Student: A phenylalanine with its strand backbone open for pairing stands out among the lysines and arginines of this site. The target is the bacterial ribonuclease P protein component: MLPKKNRLTKKGDFERVSSKGNYFSFQNISLKTTSNNSSFPRIGFSIGKKISVKAINRNQIKRVLRESFQEHLPKIAEGVDIVVYFKKDNQSEKLIDSKKTAARVEKLLKKANLIQ

The starting design is an 81-residue minibinder: SEERREALLSIGRLLIKIFKKIGTPEADEAIWFLEFAIDNVEADEEEEPDDDVIEDYDPVDQLEYRVNQALNVLKAYLASQ

Structure prediction before any mutation:
């Protein structure tokens, strides 16, 4: 789970990042990111409702995404707000693949220059 | 209203078709978020509580936001031609 200080939770912050942030995408995951005025990265998630056939599966997606970002957290650039968007993966037939998702998260973070 | 919902879905789908022919990075971003918002409008009832997930939004209002942003992208593209 992400530490509380690294969570983006306010609607106004989501809206600010959505409107002003820089866009990066890789397959079913995209992110927008913009600077904040603190030394901590903050990460929020917007998960597509169509991939959530059952509440349990949706919670599993949230867990995989948080864990994937948490693994990179020490290396993530300071002073950024990040909103992560996750939608249905048309390549995967119907399941959450945590290894594939983690690999996509890493590639997306590198593409956005948020890690090395 | 159902009429507003159907109008926004129709407009969003049309904009996606247009942007696929344009092919700029701005068009690709517009497509991504239009598809995301359309999927959310077409989804079943939601039940969704989490402190780091965006709270309390109307999917139709979000689609309207994305349609308006996409229309701005289209307007800018046409002005540049």

How do they meet?

Tutor: All structures and outcomes here are computed, reflecting predicted interface quality with no experiment behind them. That residue is target Phe45, which forms backbone hydrogen bonds with Asp52 and Ile54 in the binder's acidic loop. The binder's second helix lays Trp32, Phe33 and Phe36 around target Tyr85. Each mutant is compared with the parent, the best design so far.

Student: What happens with the binder substitutions L8Y, W32F and I54Y?

Tutor: They are predicted to be very damaging. In the parent, Trp32 hydrogen-bonds to the backbone of target Gln27, Ile54 rests on target Phe14, and Leu8 in the first helix has no lasting target contact. The mutant cannot be placed reliably, so contacts don't reveal the cause.

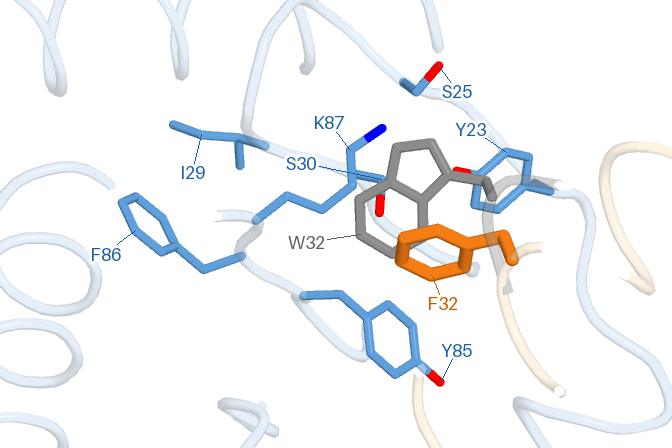
W32F is shown near target Tyr23, Tyr85 and Lys87, with the old side chain gray, the new one orange and target residues blue. Only one of the repeated predictions is pictured each time, with dashes for its possible hydrogen bonds; only those that persist from model to model count as bonds in the text.

Student: And W32F and I54Y with Y57A?

Tutor: This mutant outperforms the start in silico and becomes the parent. Phe32 gives up the hydrogen bond but adds target Tyr23 and Asn28 to its packing partners. Tyr54 keeps the old contacts and also reaches target Lys11, while Ala57 loses only a glancing touch on target Lys49. The previous setback may therefore stem from Tyr8 disturbing the binder's fold, though position 57 differs too.

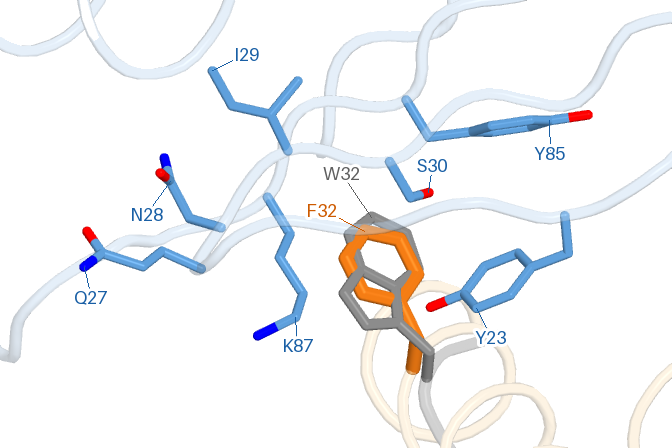
W32F is shown among target Tyr23, Asn28, Tyr85 and Lys87.

Student: What about F19L, E45S and D56N?

Tutor: They are predicted to be tolerated, and the parent stays. In the binder's loop, Ser45 only grazes target Lys49, where Glu45 packs, and Asn56 loses a faint contact with that lysine. Binder position 19 is off the interface. These contacts seem to contribute little.

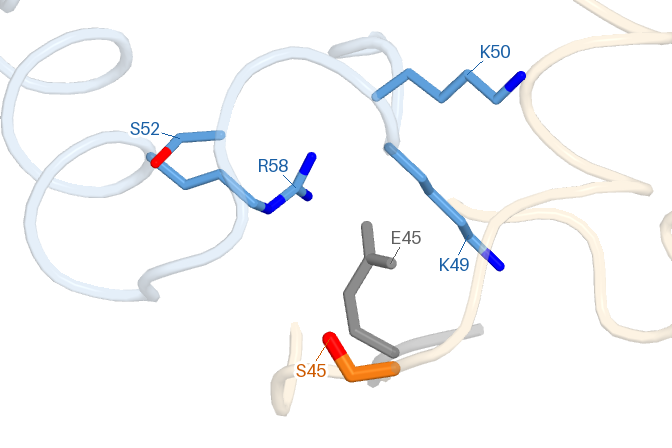
E45S is shown near target Lys49, Lys50 and Arg58.

Student: How do F32L, E35D and Y54K fare?

Tutor: The predicted effect is strongly negative, with no dependable binding arrangement. Two packing rings disappear, and the acid that pairs with target Lys87 is shortened. Lys54 might also be repelled by target Lys11, but the three effects can't be separated.

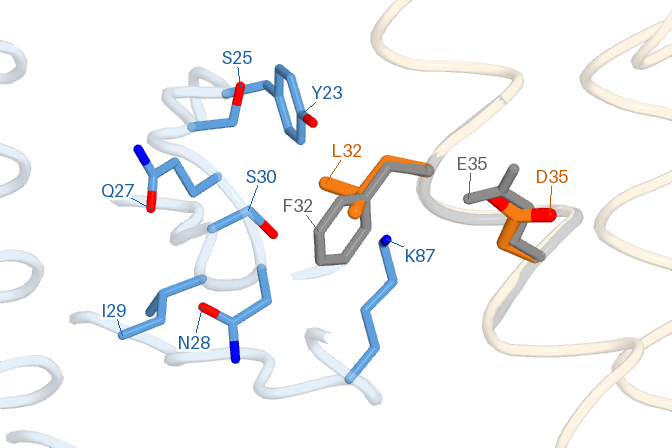
F32L and E35D are laid onto the parent's pose beside target Tyr23, Ser30 and Lys87.

Student: What of D28Q, E29V and D52S?

Tutor: This mutant greatly underperforms in silico, and its placement is uncertain. The parent's Asp28 merely brushes target Tyr23, but its Glu29 and Asp52 form salt bridges with target Lys32 and Arg66, respectively. Removing three acids plausibly costs attraction to this basic surface.

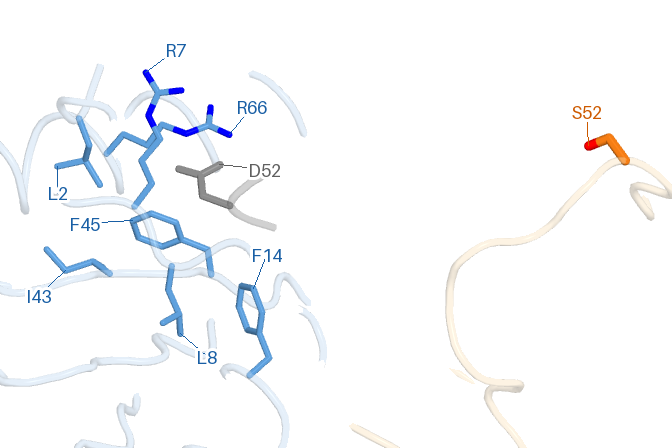
D52S is overlaid on the parent's pose near target Arg7, Phe45 and Arg66.

Student: And E29W, F33D and F36N?

Tutor: They are predicted to be severely damaging, and no convincing complex emerges. The parent's Phe33 lies against target Tyr23, Lys32 and Tyr85, and its Phe36 covers target Ser46 to Gly48, Tyr85 and Lys87. Small polar groups probably cannot replace those broad faces, and Trp29 cannot form a salt bridge.

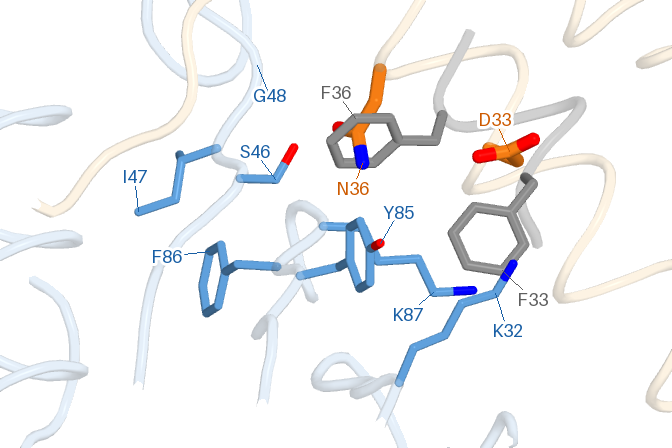
F36N and F33D are shown with target Lys32, Ser46, Tyr85 and Lys87.

Student: What do E48P, D50S and D52E do?

Tutor: The predicted effect is neutral, so they aren't kept. Pro48 loses a marginal contact, and Ser50 forfeits salt bridges to target Lys62 and Arg66. The longer Glu52 keeps the backbone pairing, bridges target Arg7 and Arg66, and hydrogen-bonds to the backbone of target Leu2. Gains may offset losses.

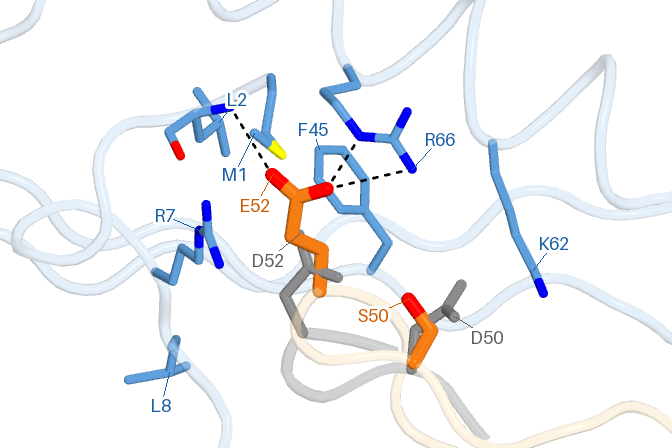
D52E and D50S are shown with target Leu2, Arg7, Phe45, Lys62 and Arg66.

Student: How about F32Y, F36I and R66M?

Tutor: The mutant underperforms by a wide margin in silico, without a trustworthy pose. Tyr32 adds a hydroxyl at a closely surrounded position, Ile36 replaces a flat ring with a branched chain, and losing the binder's Arg66 removes its hydrogen bond to target Ser18. Any of these could be responsible.

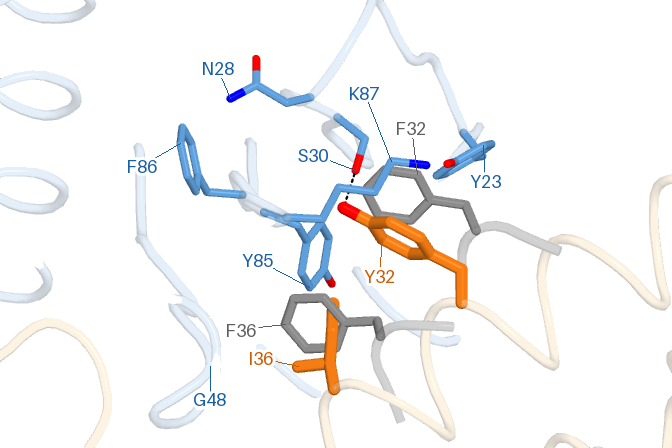
F32Y and F36I are shown near target Tyr23, Gly48, Tyr85 and Lys87.

Student: And F33Y, E47K and V53I?

Tutor: These are predicted to be highly damaging, leaving the binder without a reliable position. The parent's Glu47 pairs with target Arg58, so a lysine there may be repelled. Extra bulk could also matter where binder Phe33 meets target Tyr85, or where binder Val53 meets target Lys62.

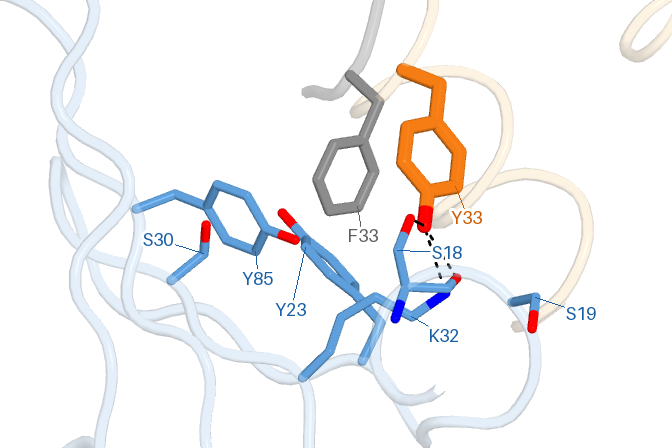
F33Y is shown among target Tyr23, Lys32 and Tyr85.

Student: What comes of E29R, V41A and D51E?

Tutor: The predicted effect is sharply negative, and the new contacts can't be determined. Arg29 puts a positive charge where glutamate pairs with target Lys32. Glu51 lengthens the acid bridging target Arg7, while binder position 41 has no steady target partner. Charge reversal is a plausible cause, though not an isolated one.

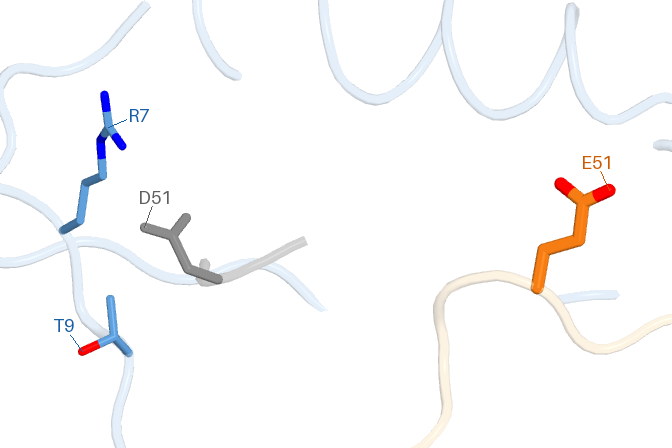
D51E is laid onto the parent's pose beside target Arg7 and Thr9.

Student: What about E45N, D51P and D56P?

Tutor: They are predicted to be advantageous, and all three carry forward. Asn45 trades packing against target Lys49 for a hydrogen bond to its backbone. Pro51 gives up the salt bridge to target Arg7 and only skims target Leu8, Thr9 and Phe14, while Pro56 has no lasting contact. Nearby, binder Val53 gains packing with target Phe45, and binder Asp52 loses it with target Arg7. The prolines may stiffen the loop in a suitable shape, but the credit belongs to the set.

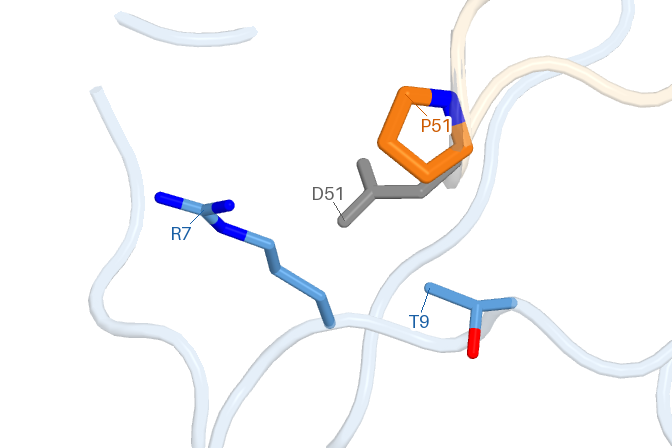
D51P is shown beside target Arg7 and Thr9.

Student: How do L14R, F19L and A37S fare?

Tutor: The mutant matches the parent in silico and isn't kept. None of these helical positions engages the target before or after.

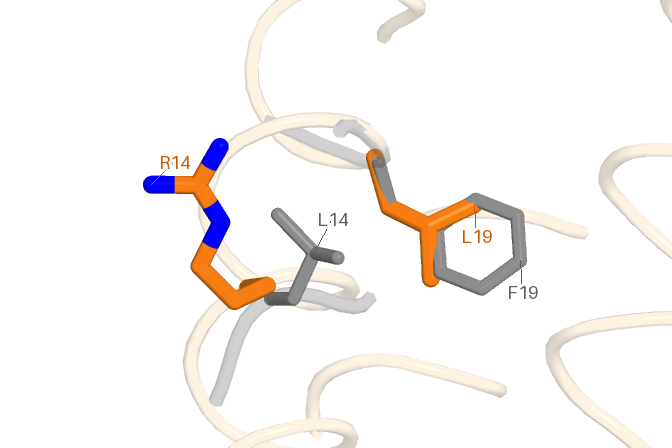
L14R and F19L are shown with no target residue close enough to draw.

Student: And F19L, P59L and Q69L?

Tutor: The predicted effect is positive, making this the new parent. Unlike the proline, Leu59 in the third helix reaches target Lys49, whose long hydrocarbon stem can suit a nonpolar partner. Binder Ala43 also gains contact with target Lys50. Leu19 and Leu69 stay off the interface, and F19L already appears in two neutral mutants. That points toward P59L, although Q69L could contribute.

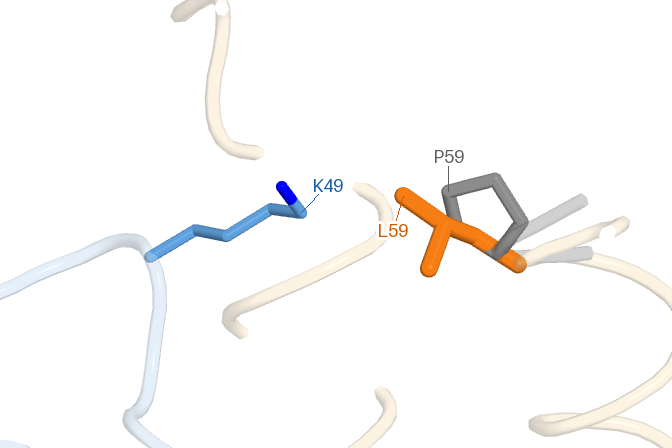
P59L is shown beside target Lys49.

Student: What happens with A43D, D52Q and Y54F?

Tutor: They are predicted to be very damaging. Asp43 keeps contact with target Lys50 but loses target Lys49. Gln52 retains its backbone pairing but loses the salt bridge to target Arg66, and binder Asp50 releases target Lys62. Phe54 lacks the hydroxyl with which the parent's Tyr54 now hydrogen-bonds to target Glu15. Backbone pairing alone seems insufficient.

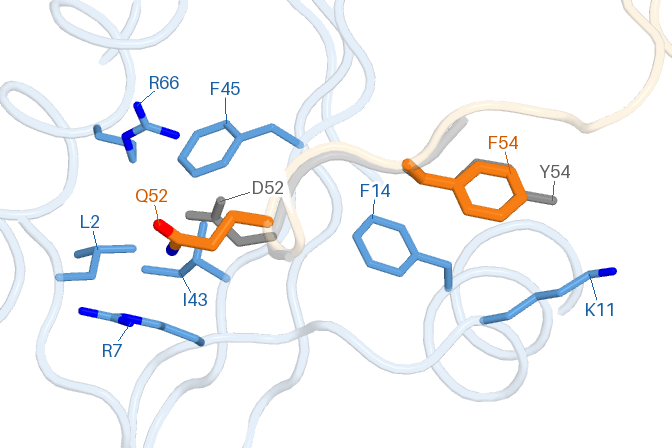
D52Q and Y54F are shown with target Arg7, Phe14, Phe45 and Arg66.

Student: What of E3A, I31V and Q62D?

Tutor: These are predicted to be tolerated, leaving the parent in place. They sit one in each helix, with no steady target contact in either form. Binder Ala43 slips off target Lys50 at no evident cost.

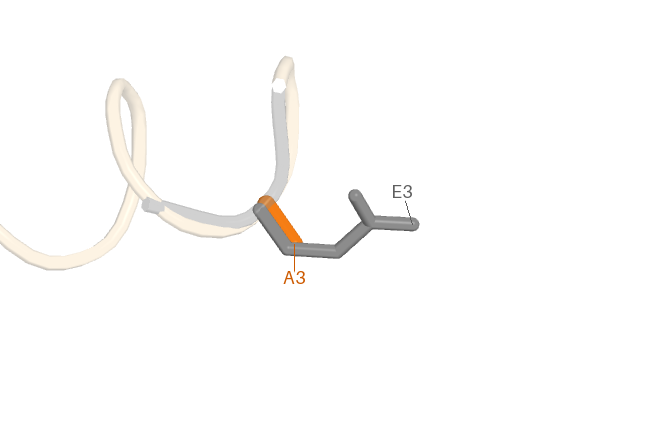
E3A is shown with no target residue near enough to draw.

Student: How about D28H, F33L and E42S?

Tutor: This mutant underperforms in silico. His28 brushes target Tyr23 just as the aspartate does, and Ser42 loses the salt bridge to target Lys50. Leu33 holds target Tyr85 but no longer reaches target Tyr23 or Lys32, and binder Phe32 loses its own contact with that Tyr85. A loosened aromatic cluster may explain the decline.

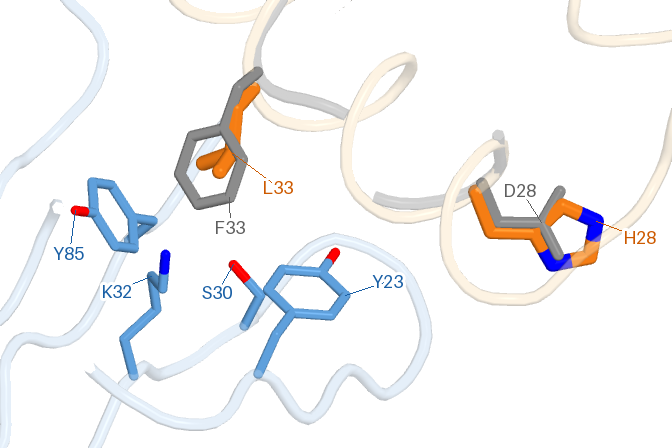
F33L and D28H are shown near target Tyr23, Lys32 and Tyr85.

Student: And E35V, E42S and Y54F?

Tutor: The predicted effect is neutral, and the parent stays. Val35 replaces a salt bridge to target Lys87 with packing, and Ser42 again loses the bridge to target Lys50. Phe54 keeps target Phe14 and Phe45 but loses target Glu15. Since E42S and Y54F are tolerated here, their earlier companions, particularly F33L and D52Q, become likelier causes of those declines.

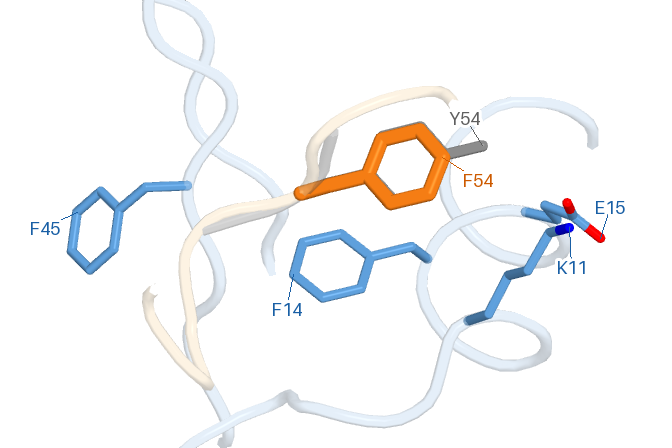
Y54F is shown with target Lys11, Phe14, Glu15 and Phe45.

Student: Which design comes out best overall?

Tutor: The current parent, which far outperforms the start in silico, carries F19L, W32F, E45N, D51P, I54Y, D56P, Y57A, P59L and Q69L: SEERREALLSIGRLLIKILKKIGTPEADEAIFFLEFAIDNVEADNEEEPDPDVYEPADLVDQLEYRVNLALNVLKAYLASQ

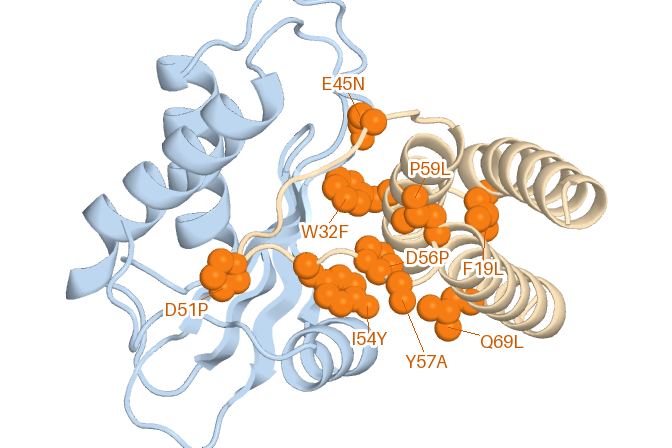
The whole final complex shows the target in pale blue, the binder in pale orange and side chains that differ from the start as orange spheres.

Student: So what does this target want from a binder?

Tutor: The predictions favor phenylalanines at binder positions 32, 33 and 36, covering the surface around target Tyr23 and Tyr85. They also favor a loop paired with the backbone of target Phe45, with an acid at binder position 52 for target Arg66 and an aromatic ring at 54 for target Phe14. The best design keeps Glu29 and Glu47 opposite target Lys32 and Arg58, has loop prolines at 51 and 56, and engages target Lys49 through its own Asn45 and Leu59.

Not every salt bridge seems necessary, since those from binder positions 35, 42, 50 and 51 can go in some combinations. Substitutions come in groups, so individual roles remain inferences, but the predictions argue against replacing the helix's rings with smaller side chains, neutralizing position 52, or aiming positive charges at this basic surface.